# Nanobody variants against a Bacillales LpdD-like protein

The binder covers a surface of the Bacillales LpdD-like chaperone-like domain-containing protein that has two parts: a helical face, where leucines lie among charged residues, and a stretch of strands joined by a short loop.

Target sequence: MSIRPIRIRLRAVPMGDDLALLISGGREHIGAVATAYREGDGVKVETHVLPGHREGELAAETARLAALSLNCTVTVAMGIHQDEATREEIDHIVGTVRRLVEKELGRRGFRDAESRS

Starting nanobody (VHH): QVQLVESGGGLVQPGGSLRLSCAASGFTISSYYMTWVRQAPGKGPEWIAVIAYGGPKARTDSTKGRFTISRDNAKNTLYLQMTSLKPEDTALYYCAKLSTTGDYLSIDYRGPGTQVTVSS

Predicted structure:
């Protein structure tokens, strides 16, 4: 194990029926923003990646999954920084973000169904 | 040549369980978003669950947590575990491969489906 620890946080902020997901780790910032919504039989996603940042694909993935699961518009803001991260450290960060997202979507889907009934 | 072949459907009593399988060939399942969709007579298609190429998955609210998508990359096979089945779950269930065109993610190929009938 040569992976330096990093704390990654997910905050879900309701905006009416829609949602913002704020995902940060290490030195908090915004590296990428992705907005997804259902359109026709698919999902449209628009992503902005700030210069020098690489969170775009993960932000877009998160937004797509959330929009599909929750059937609403989802904006993801993501900023995770770890100096000179190794490939193994990057894979760990990606895996951690994905687990946090799955947990949040599972909780919200189940809770939202109970609320609406 | 891309193929998706579903199996595991059939007649089941309310409260029962089924596991649907979707064998994929002609592409690597772990490289794409994959989904299960159902279509009941007279209704539009309904997305049940989705799994991203990196592993994370989500389900829609319509199944109230009773259905779980998974995959086995070594077997190139997608699964839908269904529990606590109800008559309203009666439908043709098919798996689908998703692809992007620009910023739009949508169904690219679907299988012929497997019929699930929930009846006492």
């Amino acid at each position: 194990m040569s992976i330096r620890p990093i704390r990654i946080r997910l905050r879900a902020v309701p905006m009416g029926d829609d949602l913002a997901l704020l995902i940060s780790g290490g030195r908090e910032h915004i590296g990428a923003v992705a907005t997804a919504y259902r359109e026709g039989d698919g999902v449209k996603v628009e992503t902005h990646v700030l210069p020098g940042h690489r969170e775009g694909e993960l932000a877009a993935e998160t937004a797509r999954l959330a929009a599909l699961s929750l059937n609403c518009t989802v904006t993801v803001a993501m900023g995770i920084h770890q100096d000179e991260a190794t490939r193994e450290e990057i894979d760990h960060i990606v895996g951690t973000v994905r687990r946090l997202v799955e947990k949040e979507l599972g909780r919200r889907g189940f809770r939202d169904a109970e609320s609406r009934s | 040549q891309v193929q998706l072949v579903e199996s595991g459907g059939g007649l089941v009593q309310p409260g029962g369980s089924l596991r649907l399988s979707c064998a994929a060939s002609g592409f690597t399942i772990s490289s794409y978003y994959m989904t299960w969709v159902r279509q009941a007579p007279g209704k539009g298609p309904e997305w049940i669950a989705v799994i991203a190429y990196g592993g994370p998955k989500a389900r829609t609210d319509s199944t109230k947590g009773r259905f779980t998508i998974s995959r086995d990359n070594a077997k190139n096979t997608l699964y839908l575990q269904m529990t606590s089945l109800k008559p309203e779950d009666t439908a043709l269930y098919y798996c689908a491969k998703l692809s992007t065109t620009g910023d739009y993610l949508s169904i690219d190929y679907r299988g012929p489906g497997t019929q699930v009938t929930v009846s006492s």

All structures and effects here come from comparing computed models, and none is measured. Numbering runs sequentially along each chain and follows no antibody scheme. Residues belong to the binder unless marked as the target's. Each mutant is built on and compared with the parent sequence, meaning the best design up to that point.

Mutant 1. Alanine 58 to isoleucine changes a CDR2 residue that rests against target Ser69. When it is introduced into the parent sequence, predicted binding is weakened. No reliable complex emerges, possibly because a branched side chain is too bulky this close to the helices.

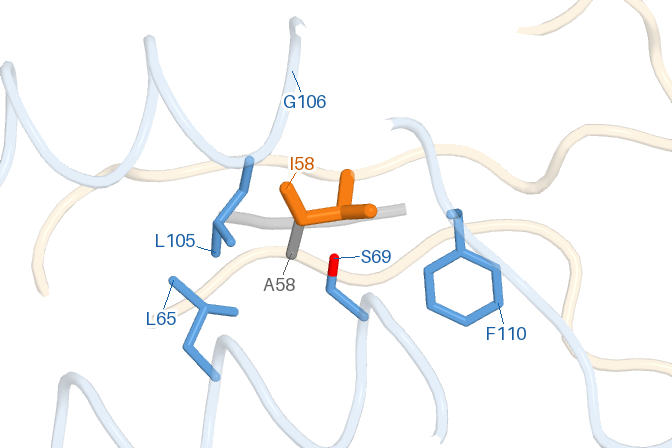
Alanine 58 to isoleucine, with the old side chain gray, the new one orange, and target residues including Leu65, Ser69 and Leu105 blue. These views use one predicted model apiece and draw its polar contacts as dashes; the text goes by what most predictions agree on, which may be fewer bonds.

Mutant 2. Glycine 55 to asparagine adds a side chain where CDR2 only grazes target Glu102. Carrying it, the binder is predicted to bind worse than the parent sequence. Its placement is uncertain, but the loop may need a backbone conformation that glycine adopts most easily.

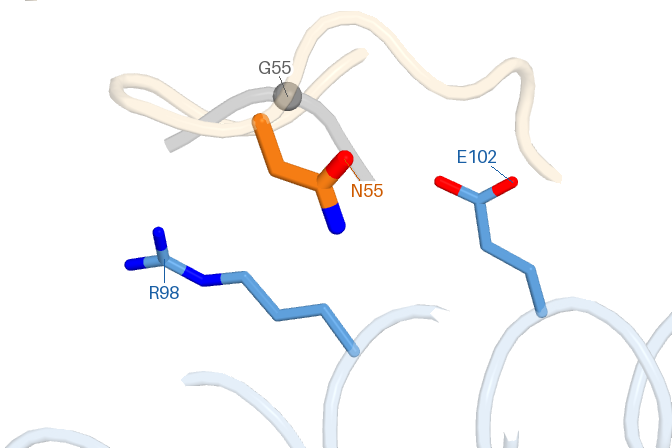
Glycine 55 to asparagine, overlaid on the parent's pose beside target Arg98 and Glu102.

Mutant 3. Leucine 105 to isoleucine alters a CDR3 residue whose backbone hydrogen-bonds to that of target Val43. According to the prediction, the binder is about as good as before at holding the target, and the parent sequence stays. Isoleucine keeps the bond, which needs no particular side chain, and touches target Val43 and Arg64 without evident benefit.

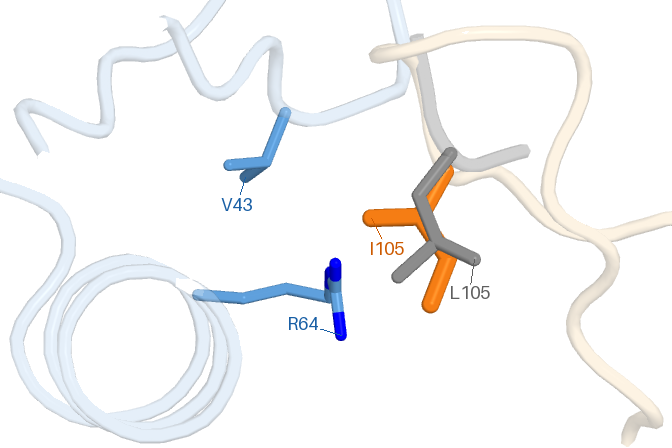
Leucine 105 to isoleucine, with target Val43 and Arg64.

Mutant 4. Valine 50 to leucine enlarges a CDR2 side chain lying against target Leu68. Versus the parent sequence, it is predicted to bind far worse. The mutant cannot be placed with confidence; leucine's forked end may fit this spot poorly despite being hydrophobic.

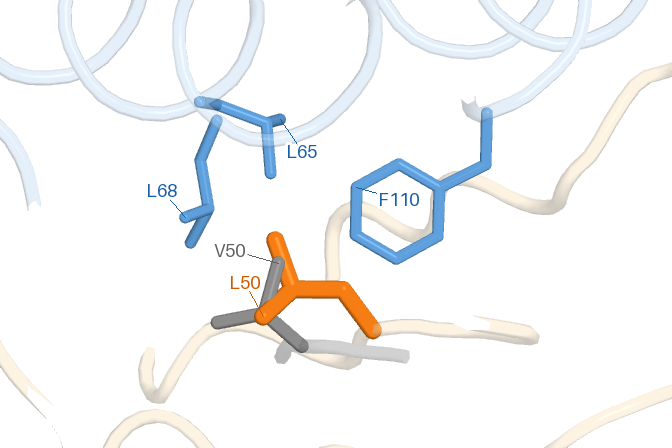
Valine 50 to leucine, with target Leu65, Leu68 and Phe110.

Mutant 5. Tyrosine 53 to proline removes a CDR2 aromatic ring that merely brushes target Glu57 and Glu61. The result is an improvement in predicted binding, and this becomes the parent sequence. Proline makes no lasting target contact, while packing against target Glu102 shifts from Pro56 to Lys57. The benefit may be indirect, with proline holding the loop in a suitable shape.

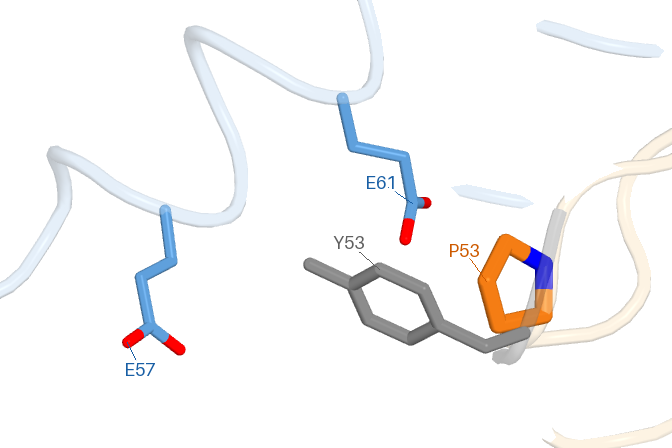
Tyrosine 53 to proline, with target Glu57 and Glu61.

Mutant 6. Glycine 55 to asparagine is now tried alongside Pro53, with the glycine still scarcely reaching target Glu102. When it enters this parent sequence, predicted binding is greatly weakened. Again no dependable complex forms. Losses in both backgrounds suggest that glycine matters for the loop's shape.

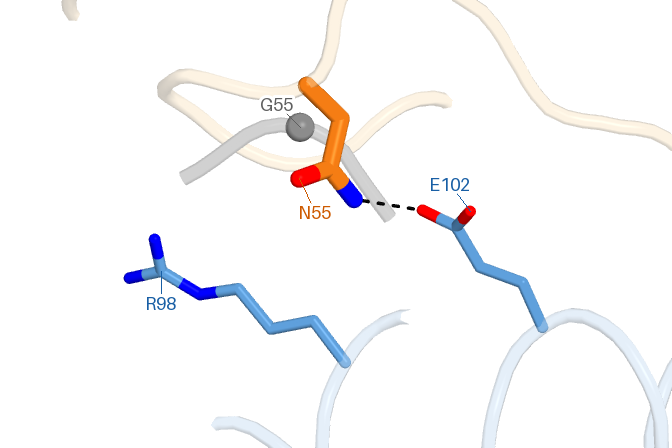
Glycine 55 to asparagine, with target Arg98 and Glu102.

Mutant 7. Proline 56 to aspartate replaces a CDR2 ring seated against target Leu65 and Arg98. Carrying it, the binder is expected to bind far worse than the parent sequence. The model gives no trustworthy arrangement. Aspartate probably loosens the loop and puts a charge where a nonpolar ring met leucine.

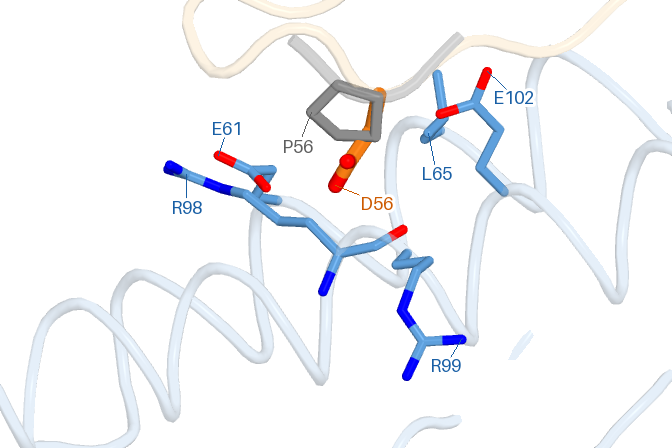
Proline 56 to aspartate, overlaid on the parent's pose near target Glu61, Leu65, Arg98 and Glu102.

Mutant 8. Tyrosine 33 to phenylalanine in CDR1 comes with valine 50 to methionine in CDR2. The tyrosine touches target Arg64, and the valine target Leu65 and Leu68. According to the prediction, the pair makes the binder better at holding the target, and both replacements are carried forward. Phe33 contacts target Glu61, Arg64, Leu65 and Leu68, Met50 extends to target Ser69, and the Gly54 backbone gains a hydrogen bond to target Glu61. Losing the hydroxyl may let the ring settle onto the leucines, and unbranched methionine may adapt where leucine could not, but neither replacement can be credited alone.

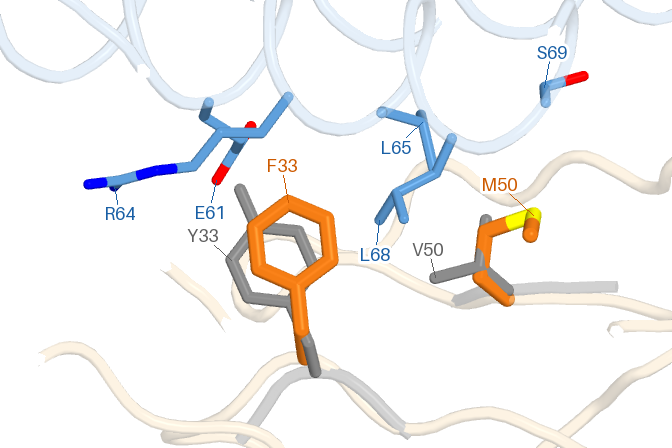
Tyrosine 33 to phenylalanine and valine 50 to methionine, with target Glu61, Arg64, Leu65, Leu68 and Ser69.

Mutant 9. Aspartate 103 to asparagine changes a CDR3 residue that pairs backbones with target Val45, touches target Lys44 and Val45, and lies near target Glu46. Introducing it improves predicted binding, giving a new parent sequence. Asparagine keeps the pairing and adds hydrogen bonds to target Glu46 and the target Val45 backbone. The likely gain comes from trading repulsion between two acids for a neutral donor of similar size.

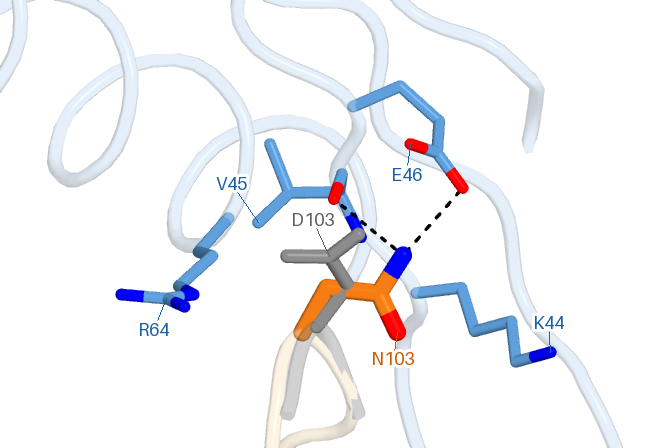
Aspartate 103 to asparagine, with target Lys44, Val45, Glu46 and Arg64.

Mutant 10. Asparagine 103 to aspartate is combined with tyrosine 104 to phenylalanine. The asparagine bonds to target Val45 and Glu46, while the tyrosine lies along target Glu39, Gly42, Val43 and Lys44 and hydrogen-bonds to the backbones of the first two. Versus the parent sequence, the pair binds far worse in the model. Phenylalanine keeps the packing, but the side-chain hydrogen bonds at both positions vanish. Mutant 9 suggests that aspartate explains some of the loss; the missing hydroxyl may add to it, though it is not tested alone.

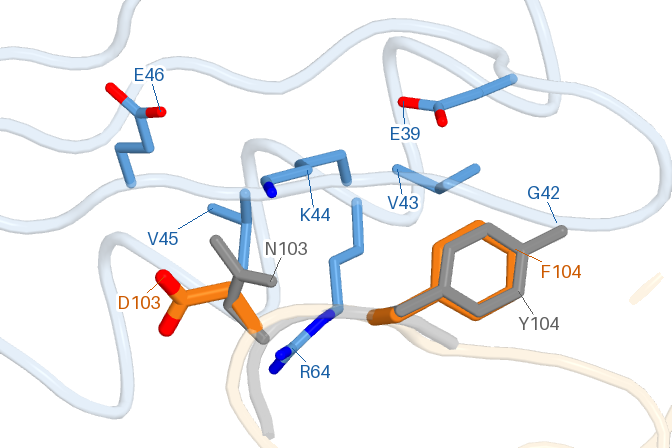
Asparagine 103 to aspartate and tyrosine 104 to phenylalanine, with target Glu39 and Gly42 through Glu46.

Mutant 11. Glycine 54 to glutamate alters a CDR2 residue whose backbone bonds to target Glu61. What follows is a steep decline in predicted binding. The backbone bonds to target Arg98 instead, and Phe33 loses target Leu68. Added bulk and negative charge near target Glu61 may displace the loop.

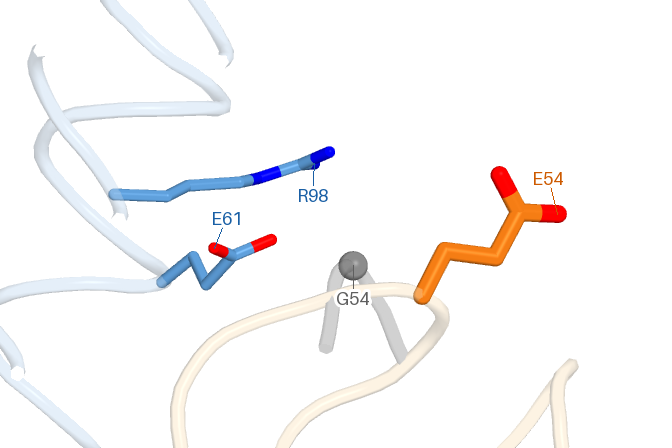
Glycine 54 to glutamate, with target Glu61 and Arg98.

Mutant 12. Asparagine 103 to glutamine lengthens the side chain that bonds to target Val45 and Glu46. When it is introduced into the parent sequence, modelled binding is much weakened. Glutamine keeps the backbone pairing and touches both residues, but loses the side-chain hydrogen bonds. One extra methylene apparently carries the amide out of position.

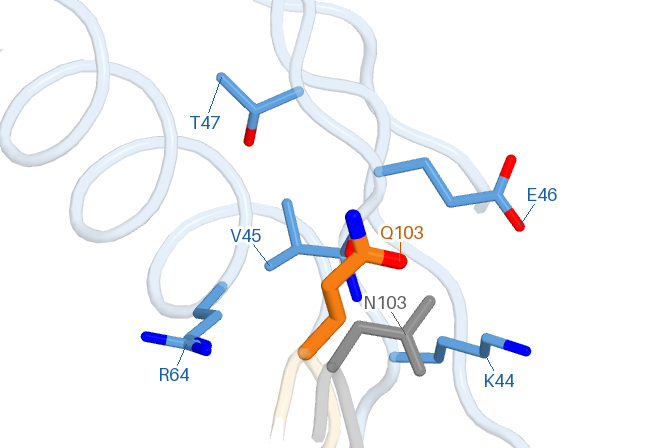
Asparagine 103 to glutamine, with target Lys44 through Thr47 and Arg64.

Mutant 13. Lysine 57 to tyrosine replaces a CDR2 residue that lies against target Glu102 and bonds to it through the binder's backbone. Carrying it, the binder is predicted to bind far worse than the parent sequence. Tyrosine still touches and hydrogen-bonds to the glutamate, but the backbone bond goes, and Phe33, Met50 and Ala58 lose some helix packing. The large ring may shift the binder on the helices.

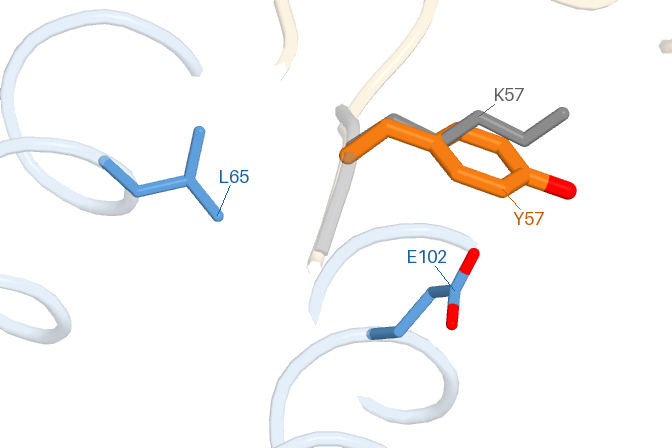
Lysine 57 to tyrosine, with target Leu65 and Glu102.

Mutant 14. Lysine 57 to isoleucine puts a branched hydrophobic residue at the same contact with target Glu102. According to the prediction, this makes the binder worse at holding the target. The local packing and backbone bond survive, though Phe33 loses target Leu68 and Arg59 loses target Ser69. Lysine's positive charge may be useful beside the glutamate, even without a modelled salt bridge.

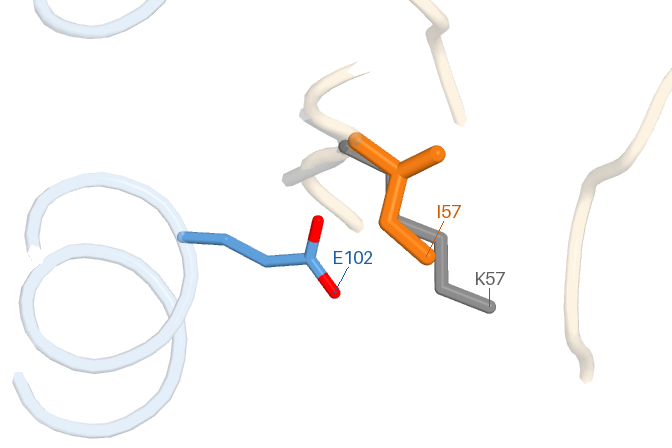
Lysine 57 to isoleucine, with target Glu102.

Mutant 15. Arginine 59 to methionine changes a CDR2 residue whose backbone bonds to target Ser69. Versus the parent sequence, it is computed to bind worse. The backbone now pairs with target Phe110, while Ala58 loses target Leu65 and Leu105 and Phe33 loses target Leu68. The segment seems to shift, giving up hydrophobic packing.

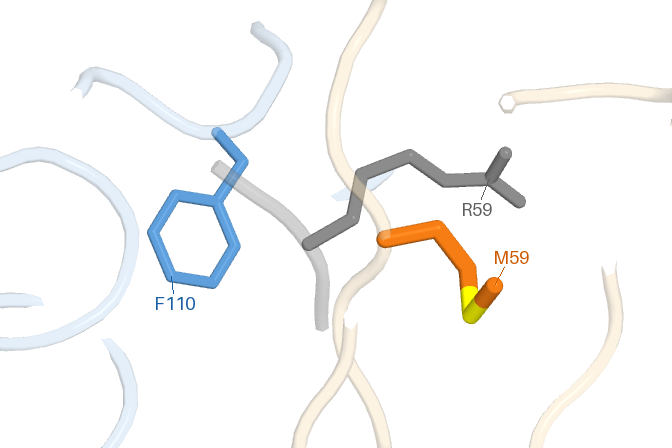
Arginine 59 to methionine, with target Phe110.

Mutant 16. Lysine 57 to histidine places a small, mostly neutral ring where lysine meets target Glu102. Introducing it brings a decline in predicted binding. Histidine touches the glutamate and bonds to it by side chain instead of backbone, and Thr60 leaves target Ser69. As with tyrosine and isoleucine, lost charge or flexibility could be responsible.

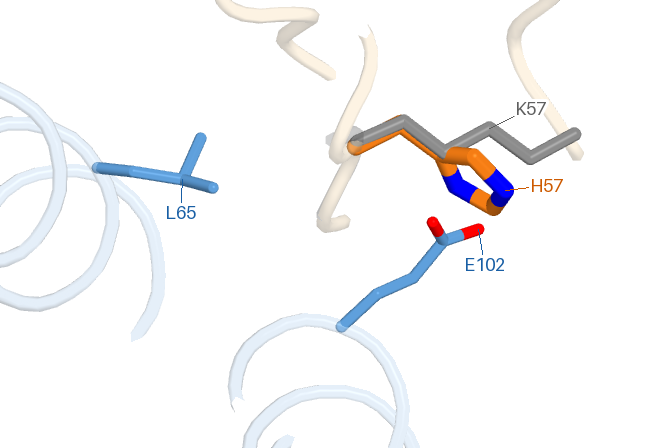
Lysine 57 to histidine, with target Leu65 and Glu102.

Mutant 17. Proline 56 to arginine is paired with leucine 105 to alanine. The proline sits against target Leu65 and Arg98; the leucine touches target Arg64 and pairs backbones with target Val43. When both enter the parent sequence, predicted binding is sharply weakened. There is no credible complex to explain why. Repulsion from target Arg98, a looser CDR2 and reduced CDR3 packing could each contribute.

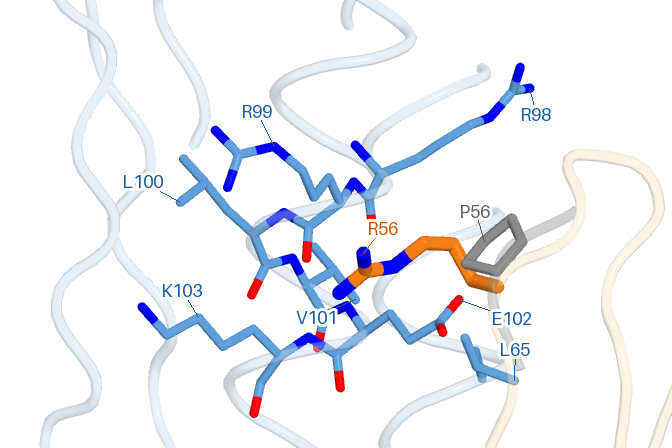
Proline 56 to arginine, overlaid on the parent's pose near target Leu65 and Arg98 through Lys103.

Mutant 18. Tyrosine 104 to asparagine shortens the side chain that lies along the target's loop and strand and bonds to the backbones of target Glu39 and Gly42. Carrying it, the binder is predicted to bind far worse than the parent sequence. Its position on the target is unresolved. A short amide probably matches neither the ring's surface nor the hydroxyl's reach.

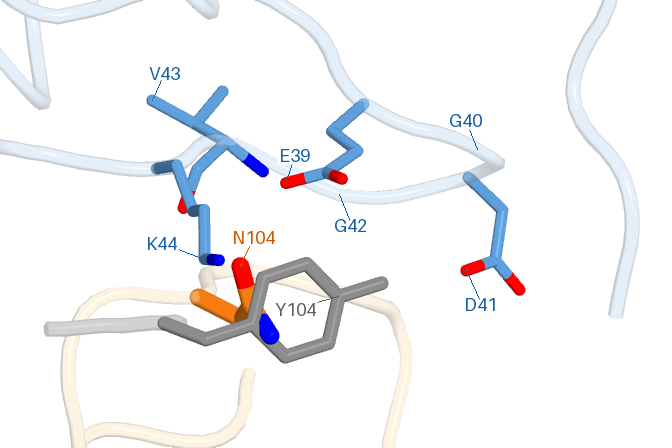
Tyrosine 104 to asparagine, with target Glu39 through Lys44.

The best design overall is mutant 9, which carries Phe33, Met50, Pro53 and Asn103. It is predicted to bind far better than the starting nanobody, and its interface is modelled with confidence.

Final sequence: QVQLVESGGGLVQPGGSLRLSCAASGFTISSYFMTWVRQAPGKGPEWIAMIAPGGPKARTDSTKGRFTISRDNAKNTLYLQMTSLKPEDTALYYCAKLSTTGNYLSIDYRGPGTQVTVSS

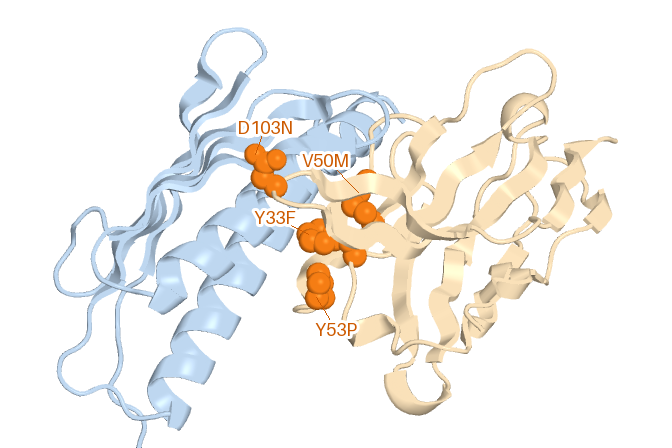
The final complex, with the target pale blue, the binder pale orange, and side chains that differ from the start as orange spheres.

On the helical face, the predictions favor hydrophobic cover for target Leu65 and Leu68, supplied by Phe33 and Met50 together, framework Trp47, Pro56 and a small Ala58. Shape appears to matter, since leucine at 50 and isoleucine at 58 both fare worse. Elsewhere in CDR2 they favor proline at 53, glycine at 54 and 55, lysine at 57 beside target Glu102, and arginine at 59. They disfavor acids at 54 or 56, asparagine at 55, and rings or branching at 57.

Along the target's strand, the predictions favor backbone pairing from binder positions 103 and 105. Position 103 does best with asparagine's short, neutral amide next to target Glu46, so an acid or a longer amide is best avoided. Position 104 suits tyrosine, whose ring packs against the target while its hydroxyl reaches the target's backbone, and position 105 accepts either leucine or isoleucine.